Designing a minibinder against YhbY

The target is the RNA-binding protein YhbY from an unclassified Ferrovum. The site spans parts of its helices, strands and connecting loops.

Target sequence: MKSSTSDTYNVIPEGLVAPQLNSQQRALLRSRAHALNPVILLGQAGLTEAVLLETHRTLLSHPLIKIKLASDDRQVRDEWSQTICQRLGAAWVQQVGKILVIYRPLHETNPHQ

Starting 94-residue binder: EEEEELDRRPMEEDRVNVYLIRLRNLETGEEELYVDVEVNEEDEDISDEELVRALLRLERSLIRVLREEPEKYPDGESAFRQLREFIENVIRYV

In silico complex, binder last:
């Protein structure tokens, strides 16, 4: 039997909700992110559906990632970060200059075993 | 589970703050040293040059703190590496 989970790799699910982070959780995630290199780079094409799908796929195996928002316009960077977090159900962790850090926990398969 | 903050040492340069935070995991009793970086951009963007300059000065401050209190921070290499990695990322991707 084929499950709908194979479609989550090729299609961004609707209705994703960002995890709620308290200030201590956010600080720990910021610290954990220090060693990461950006794995997603937004350039002149901006935030496209292809970039959103690539980011979604990355989050399926890496819950904490950096994204380079290569725009000199802060309002554009803020709009991109908001859209990314809303569409992907990712928590905003930190944004310094052009670097955005986001977190989306891996799915929970068996919360009680 | 829950972590207990044992100590927090702030270091500030311009609009950039670095916090040296010691936590204890209440389940395992393990202690970890974390570096948190905050940048105030509420009024205006920080330029790449301002950010790098402030971070390099804060790195020197962190080194001084770790050298002056080595028994308080026995895992100081971890804290230095955390801040160095943040700075190297900023420089590489500006």
């Amino acid at each position: 039997m084929k499950s709908s989970t194979s479609d989550t790799y090729n299609v961004i699910p609707e209705g994703l909700v960002a995890p709620q982070l308290n200030s201590q959780q956010r600080a720990l995630l910021r610290s954990r992110a220090h060693a990461l290199n950006p794995v997603i780079l937004l350039g002149q094409a901006g935030l496209t559906e292809a970039v959103l799908l690539e980011t979604h796929r990355t989050l399926l195996s890496h819950p904490l990632i950096k994204i380079k928002l290569a725009s000199d316009d802060r309002q554009v960077r803020d709009e991109w970060s908001q859209t990314i977090c809303q569409r992907l159900g990712a928590a905003w962790v930190q944004q310094v200059g052009k670097i955005l850090v986001i977190y989306r926990p891996l799915h929970e398969t068996n919360p009680h075993q | 589970e829950e972590e207990e903050e044992l100590d927090r040492r702030p270091m500030e340069e311009d609009r950039v703050n670095v916090y040296l935070i010691r936590l204890r995991n209440l389940e395992t009793g393990e202690e970890e040293l974390y570096v948190d970086v905050e940048v105030n951009e509420e009024d205006e963007d920080i330029s790449d040059e301002e950010l790098v300059r402030a971070l390099l000065r804060l790195e020197r401050s962190l080194i001084r703190v770790l050298r002056e209190e080595p028994e308080k921070y026995p895992d100081g290499e971890s804290a230095f590496r955390q801040l160095r990695e943040f700075i190297e990322n900023v420089i590489r991707y500006v």

All structures and shifts in binding described here are computed, and none has been checked by experiment. Each mutant is built on and compared with the best design so far, called the template. Replaced residues belong to the binder, and the partners they touch belong to the target.

What happens with aspartate in place of Leu23 and arginine in place of Glu85? Leu23, on the second strand, grazes target Gln24 and Leu28, while Glu85, on the second helix, grazes His34 and Ala35.

Prediction: The modelled interaction gets weaker, with no reliable binding arrangement, and the template stays. Aspartate may destabilize the strand, or arginine may suit this basic site poorly.

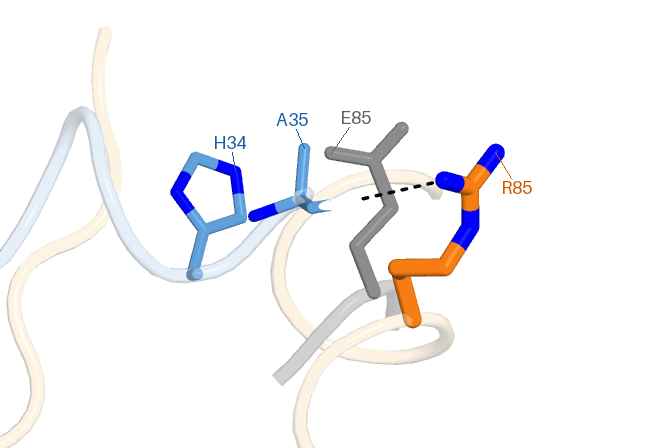
Arginine in place of Glu85 near target His34 and Ala35, with the old side chain gray, the new one orange and target residues blue. Only one of the repeated predictions is pictured each time, with dashes for its possible hydrogen bonds; only those that persist from model to model count as bonds in the text.

How does glutamate in place of Asp45 fare? This loop aspartate rests against target Arg74 and forms salt bridges with it and Arg77.

Prediction: The mutant is expected to be a much stronger binder and becomes the template. Glu45 keeps only the Arg77 bridge, while binder Val37 and Glu38 gain packing against target His34 and Arg30. The longer side chain may let the third strand settle better.

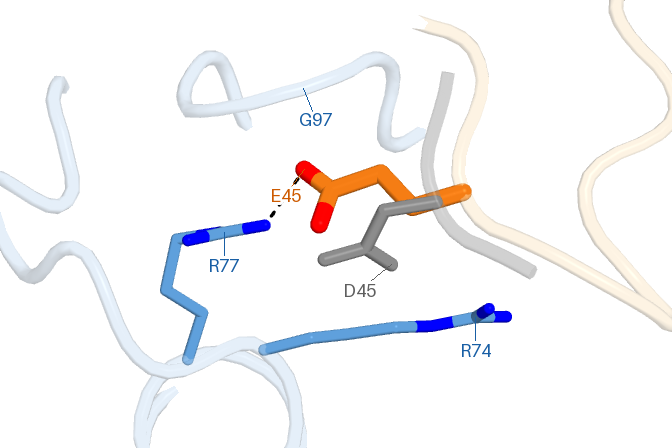
Glutamate in place of Asp45, with target Arg74, Arg77 and Gly97.

What about glutamate in place of Arg92, a second-helix residue that brushes target Asn37?

Prediction: It comes out far behind and cannot be placed reliably on the target. So light a contact does not explain the loss.

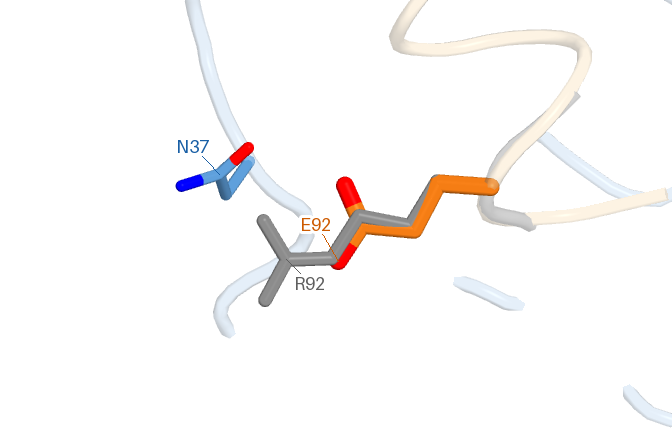
Glutamate in place of Arg92, overlaid on the template's pose beside target Asn37.

What follows from threonine in place of Glu5, tyrosine in place of Glu38 and aspartate in place of Glu42? Glu5 hydrogen-bonds to target Gln24, third-strand Glu38 packs and pairs its charge with Arg30, and Glu42 grazes Arg74.

Prediction: The modelled interaction gets much weaker, leaving no dependable pose. Losing the Arg30 salt bridge is a plausible cause, though no replacement is isolated.

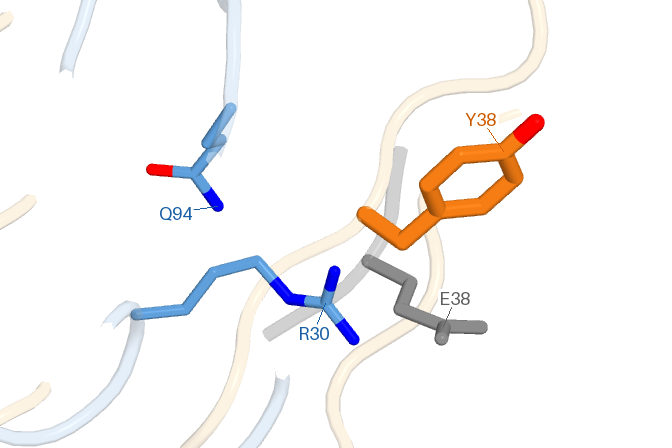
Tyrosine in place of Glu38, with target Arg30 and Gln94.

What does glutamate in place of Tyr93 do? This second-helix tyrosine lies against target Asn37, Pro38 and Ile99, and its backbone hydrogen-bonds to Lys68.

Prediction: Binding is expected to stay about the same, and the template keeps tyrosine. Glu93 still meets Ile99 and forms a salt bridge with Lys68, perhaps offsetting the lost ring contacts.

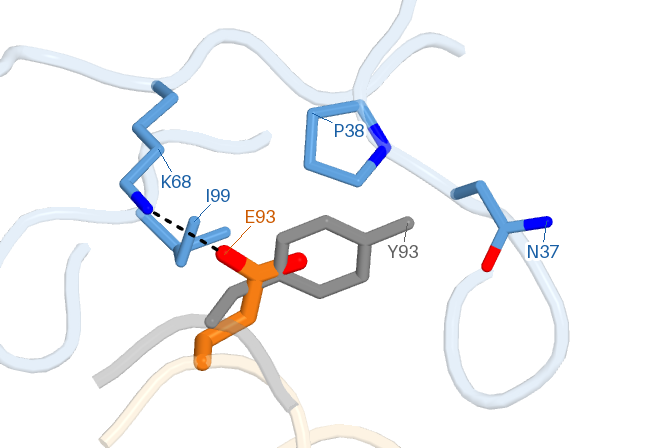
Glutamate in place of Tyr93, with target Asn37, Pro38, Lys68 and Ile99.

How does histidine in place of Phe86 compare? The phenylalanine reaches from the second helix to target His34.

Prediction: A much weaker binder is expected, with no trustworthy pose. The smaller, more polar ring probably cannot supply the same hydrophobic packing.

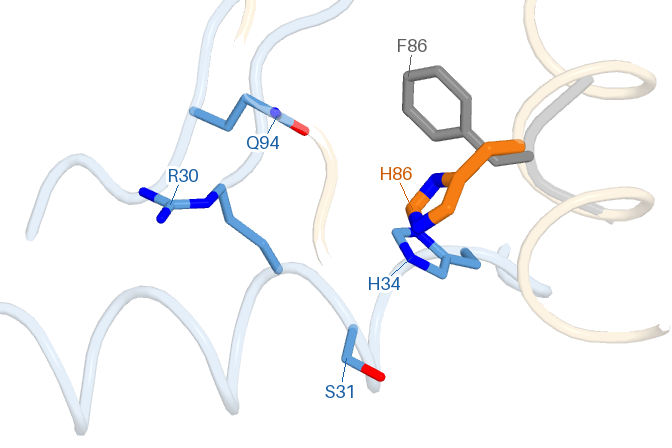
Histidine in place of Phe86, overlaid on the template's pose near target Arg30, Ser31, His34 and Gln94.

What comes of tyrosine in place of Glu3, leucine in place of Phe80 and alanine in place of Glu85? First-strand Glu3 skims target Leu28, Phe80 has no lasting target contact, and Glu85 lies against His34 and Ala35.

Prediction: The mutant comes out ahead, and all three replacements enter the template. Tyr3 packs against Leu28, Ala85 keeps both partners, and Leu80 stays off the interface. Covering the nonpolar Leu28 with a ring may help, as may alanine's preference for helices, but their shares are unknown.

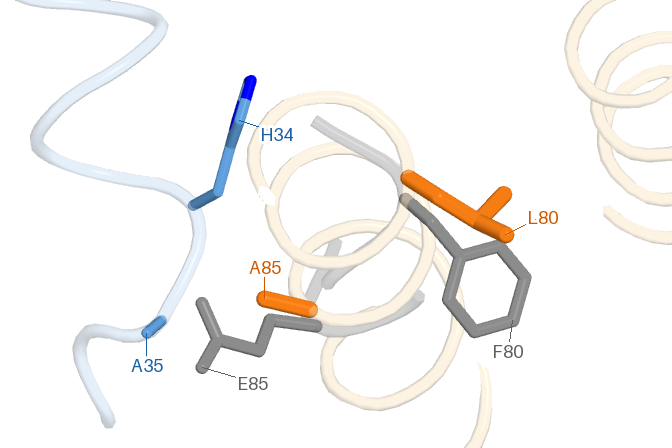
Alanine in place of Glu85 and leucine in place of Phe80, with target His34 and Ala35.

What about aspartate in place of Glu5, which now only brushes target Gln24, and glycine in place of Ala85, which sits against His34 and Ala35?

Prediction: The modelled interaction is about level, so neither is kept. Asp5 hydrogen-bonds to Gln24 and binder Tyr3 to target Arg32, possibly balancing the packing that Gly85 gives up.

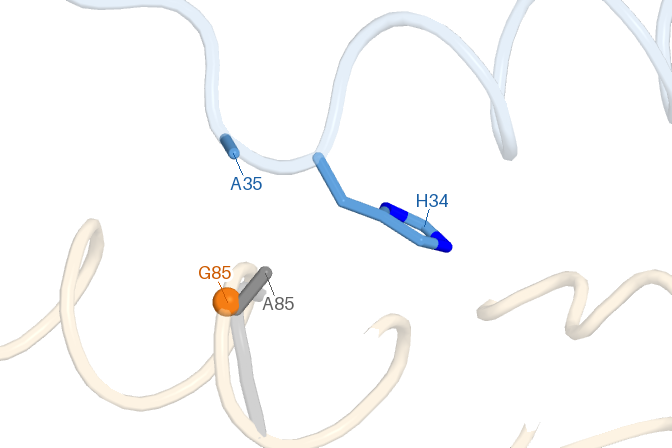
Glycine in place of Ala85, beside target His34 and Ala35.

How do isoleucine in place of Leu23 and methionine in place of Glu41 fare? Leu23 lightly touches target Gln24 and Leu28. Loop residue Glu41 hydrogen-bonds through its backbone to Arg74 and through its side chain to the Gly97 backbone.

Prediction: The pair comes out behind. Ile23 touches much as leucine does, while Met41 keeps the Arg74 bond but loses the one to Gly97, which may account for the drop.

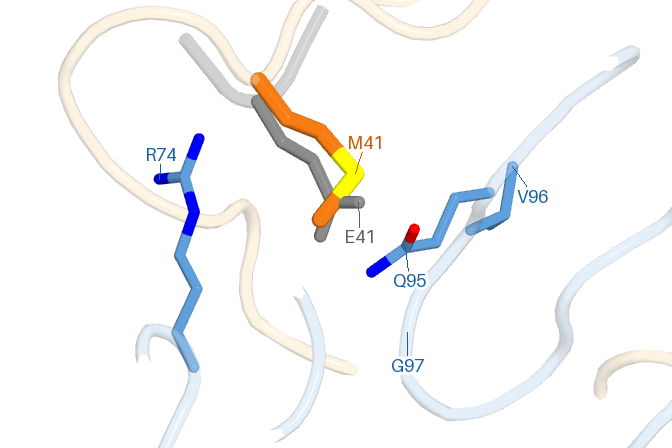
Methionine in place of Glu41, with target Arg74, Gln95, Val96 and Gly97.

What happens with isoleucine in place of Tyr34, a third-strand residue resting on target Leu28?

Prediction: The modelled interaction gets stronger, and this becomes the template. Ile34 meets target Ala27, Leu28 and Ser31, and binder Glu32 gains a salt bridge to target Arg32, although two hydrogen bonds to Ser31 disappear. A compact, strand-favoring side chain seems to fit this target helix better.

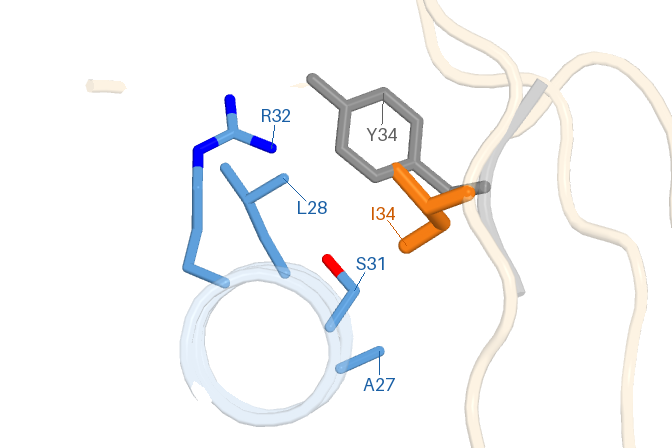
Isoleucine in place of Tyr34, with target Ala27, Leu28, Ser31 and Arg32.

What does glutamine in place of Asp36 do? This third-strand aspartate touches target Ala27 and forms a salt bridge with Arg30.

Prediction: The mutant is expected to be a weaker binder. Gln36 contacts both partners but has no charge to pair with Arg30, the likely cost. Binder Val37 and Glu38 also lose packing.

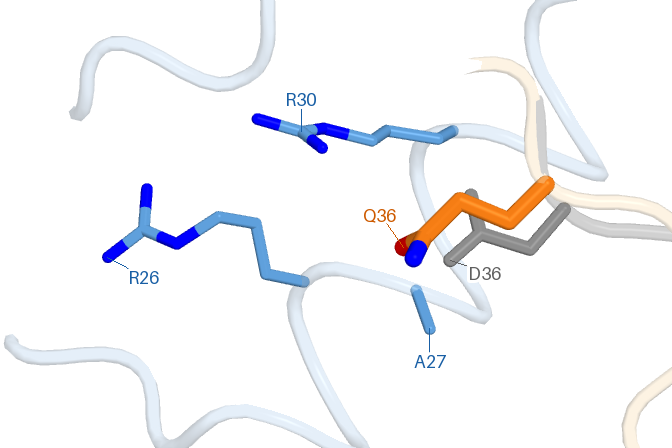
Glutamine in place of Asp36, with target Arg26, Ala27 and Arg30.

What follows from alanine in place of Leu23, glycine in place of Val35 and alanine in place of Val37? Leu23 skims target Gln24 and Leu28. The backbones of Val35 and Val37 hydrogen-bond to His34 and Gln94 respectively, and Val37 also leans on His34.

Prediction: This mutant comes out far behind, without a credible pose. Smaller side chains can still allow backbone bonds, so the trouble may be a loosening of the sheet that presents them.

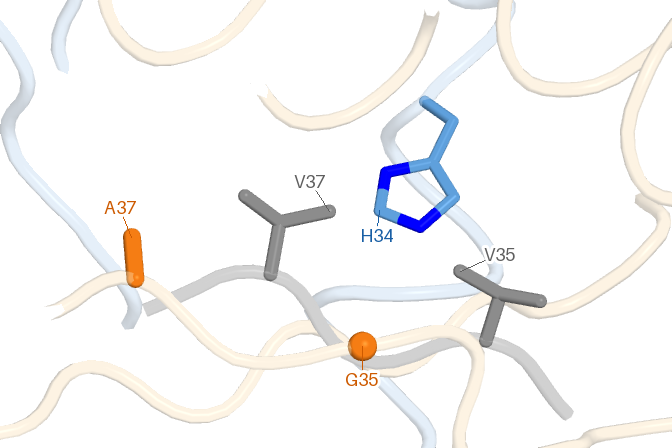
Alanine in place of Val37 and glycine in place of Val35, overlaid on the template's pose near target His34.

How do phenylalanine in place of Asp36, tryptophan in place of Glu41 and lysine in place of Tyr93 compare? Asp36 meets target Ala27 and Arg30, Glu41 bonds to Arg74 and Gly97, and Tyr93 covers Asn37 and Pro38.

Prediction: The modelled interaction gets much weaker, and the binder sits differently. Phe36 meets target Ile40 and Glu54, Trp41 meets Val39 and Lys66, and Lys93 lies near the similarly charged Lys68. Lost polar contacts, bulk and repulsion could all contribute.

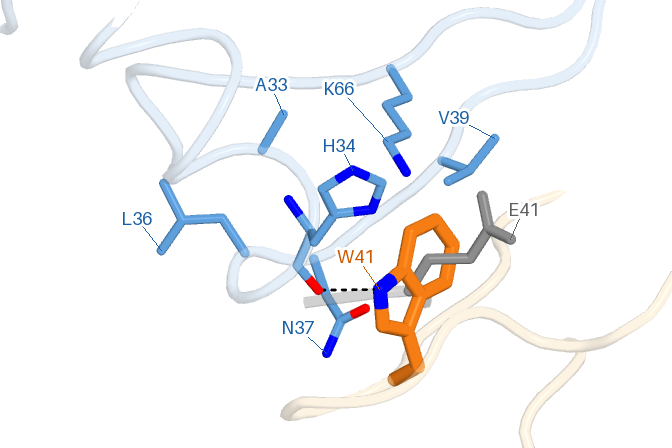
Tryptophan in place of Glu41 near target Val39 and Lys66, with the template overlaid on the mutant's pose.

What about glutamine in place of Asn89? From the second helix, the asparagine hydrogen-bonds to target Asn37, Lys66 and the Leu36 backbone.

Prediction: Expected binding hardly changes, and the template stays. Gln89 keeps only the Asn37 bond, but new packing against target Ala35 may compensate.

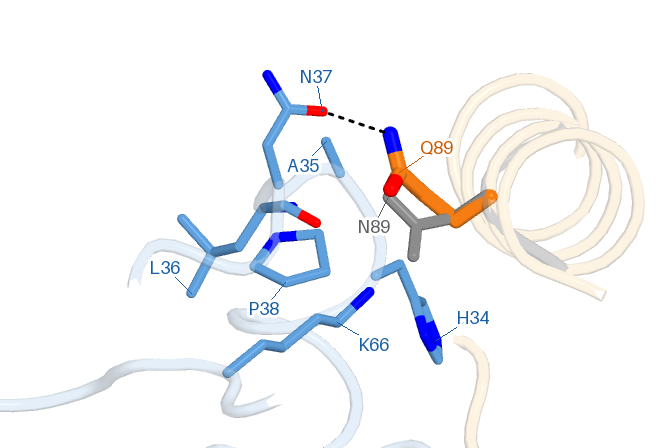
Glutamine in place of Asn89, with target Ala35, Leu36, Asn37 and Lys66.

What comes of alanine in place of Glu1, which grazes target Gln25 from the tip of the chain?

Prediction: The mutant comes out about even and is not kept. Ala1 hydrogen-bonds to Gln25 through its backbone, and the side chain here seems to matter little.

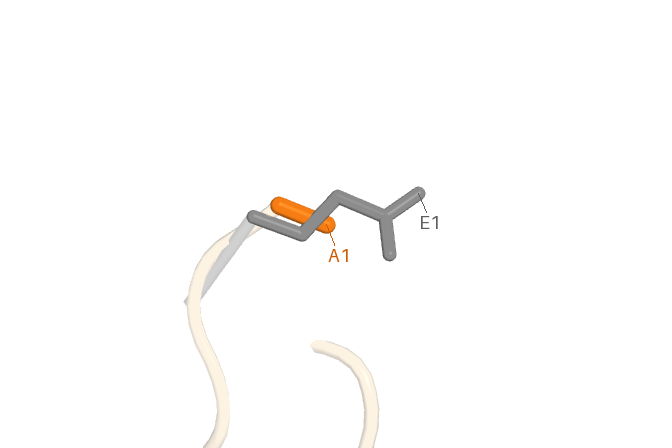
Alanine in place of Glu1, with no target residue near enough to draw.

What happens with tryptophan in place of both Asp36 and Glu41? Asp36 touches target Ala27 and pairs with Arg30, while Glu41 bonds to Arg74 and Gly97.

Prediction: A far weaker binder is expected, in an altered pose. Trp36 meets target Val39, Glu54 and Thr55, and Trp41 meets Val39, Thr58, His62 and Ile65. Large neutral rings probably cannot stand in for these acids at the original site.

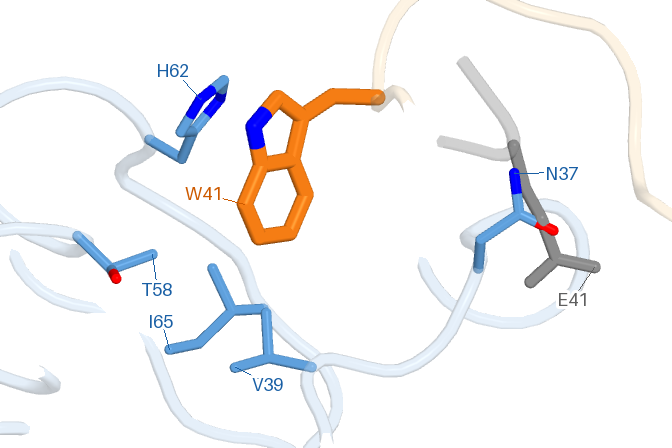
Tryptophan in place of Glu41 near target Val39, Thr58, His62 and Ile65, with the template overlaid on the mutant's pose.

How do lysine in place of Asp48 and arginine in place of Asn89 fare? First-helix Asp48 has no lasting target contact, while Asn89 bonds to target Leu36, Asn37 and Lys66.

Prediction: The modelled interaction gets stronger, and both join the template. Arg89 lies along target Ala35 and hydrogen-bonds to its backbone and to Asn37. Its reach and multiple hydrogen-bond donors may suit this loop, though Lys48, still off the interface, could contribute indirectly.

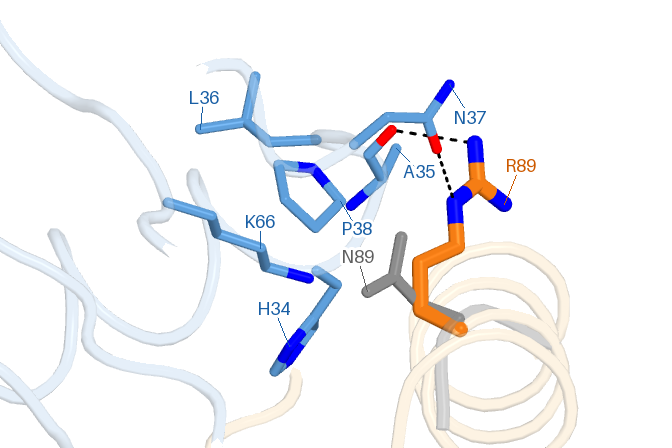
Arginine in place of Asn89, with target Ala35, Leu36, Asn37 and Lys66.

What follows from asparagine in place of Phe86, which rests on target His34, and methionine in place of Arg89, which bonds to Ala35 and Asn37?

Prediction: The mutant comes out behind. Asn86 touches and hydrogen-bonds to His34, while Met89 trades the loop bonds for contact with target Lys66. Losing those bonds, the phenyl ring or both may be responsible.

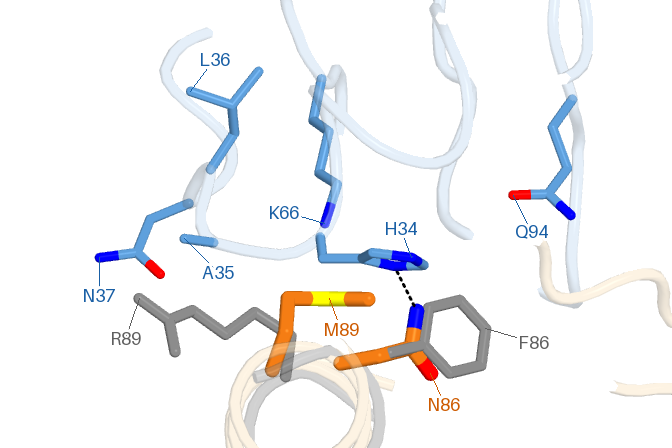
Methionine in place of Arg89 and asparagine in place of Phe86, with target His34, Ala35, Asn37 and Lys66.

The best design overall carries Tyr3, Ile34, Glu45, Lys48, Leu80, Ala85 and Arg89, and comes out far ahead of the start in the prediction.

Its sequence: EEYEELDRRPMEEDRVNVYLIRLRNLETGEEELIVDVEVNEEDEEISKEELVRALLRLERSLIRVLREEPEKYPDGESALRQLRAFIERVIRYV

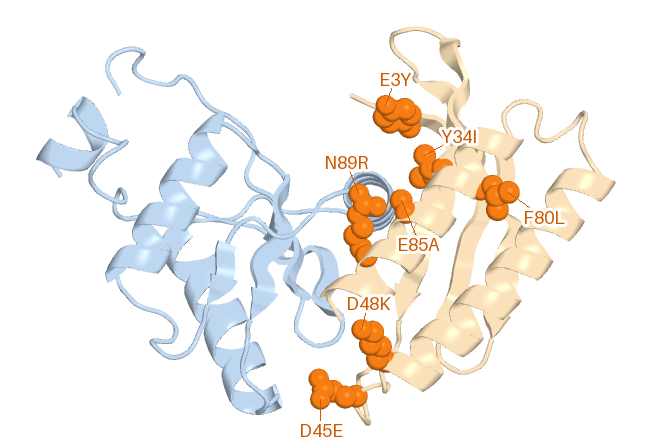
The final complex, with the target pale blue, the binder pale orange and side chains that differ from the start as orange spheres.

The predictions favor an interface carried by the binder's third strand, the following loop and the second helix. Acids suit binder positions 36 and 38 opposite target Arg30, with glutamate at 41 for Gly97 and at 45 for Arg77. Isoleucine at 34, and possibly tyrosine at 3, suit target Leu28, while valines at 35 and 37 probably support the strand's backbone bonds.

On the binder's helix, the predictions favor phenylalanine at 86 against target His34, a hydrogen-bond donor such as arginine at 89, and keeping Arg92. Alanine suffices at 85, and 93 accepts tyrosine or glutamate. They argue against histidine at 86, glutamate at 92, trimming several sheet side chains together, and exchanging the acids at 36, 38 and 41 for neutral or bulky residues.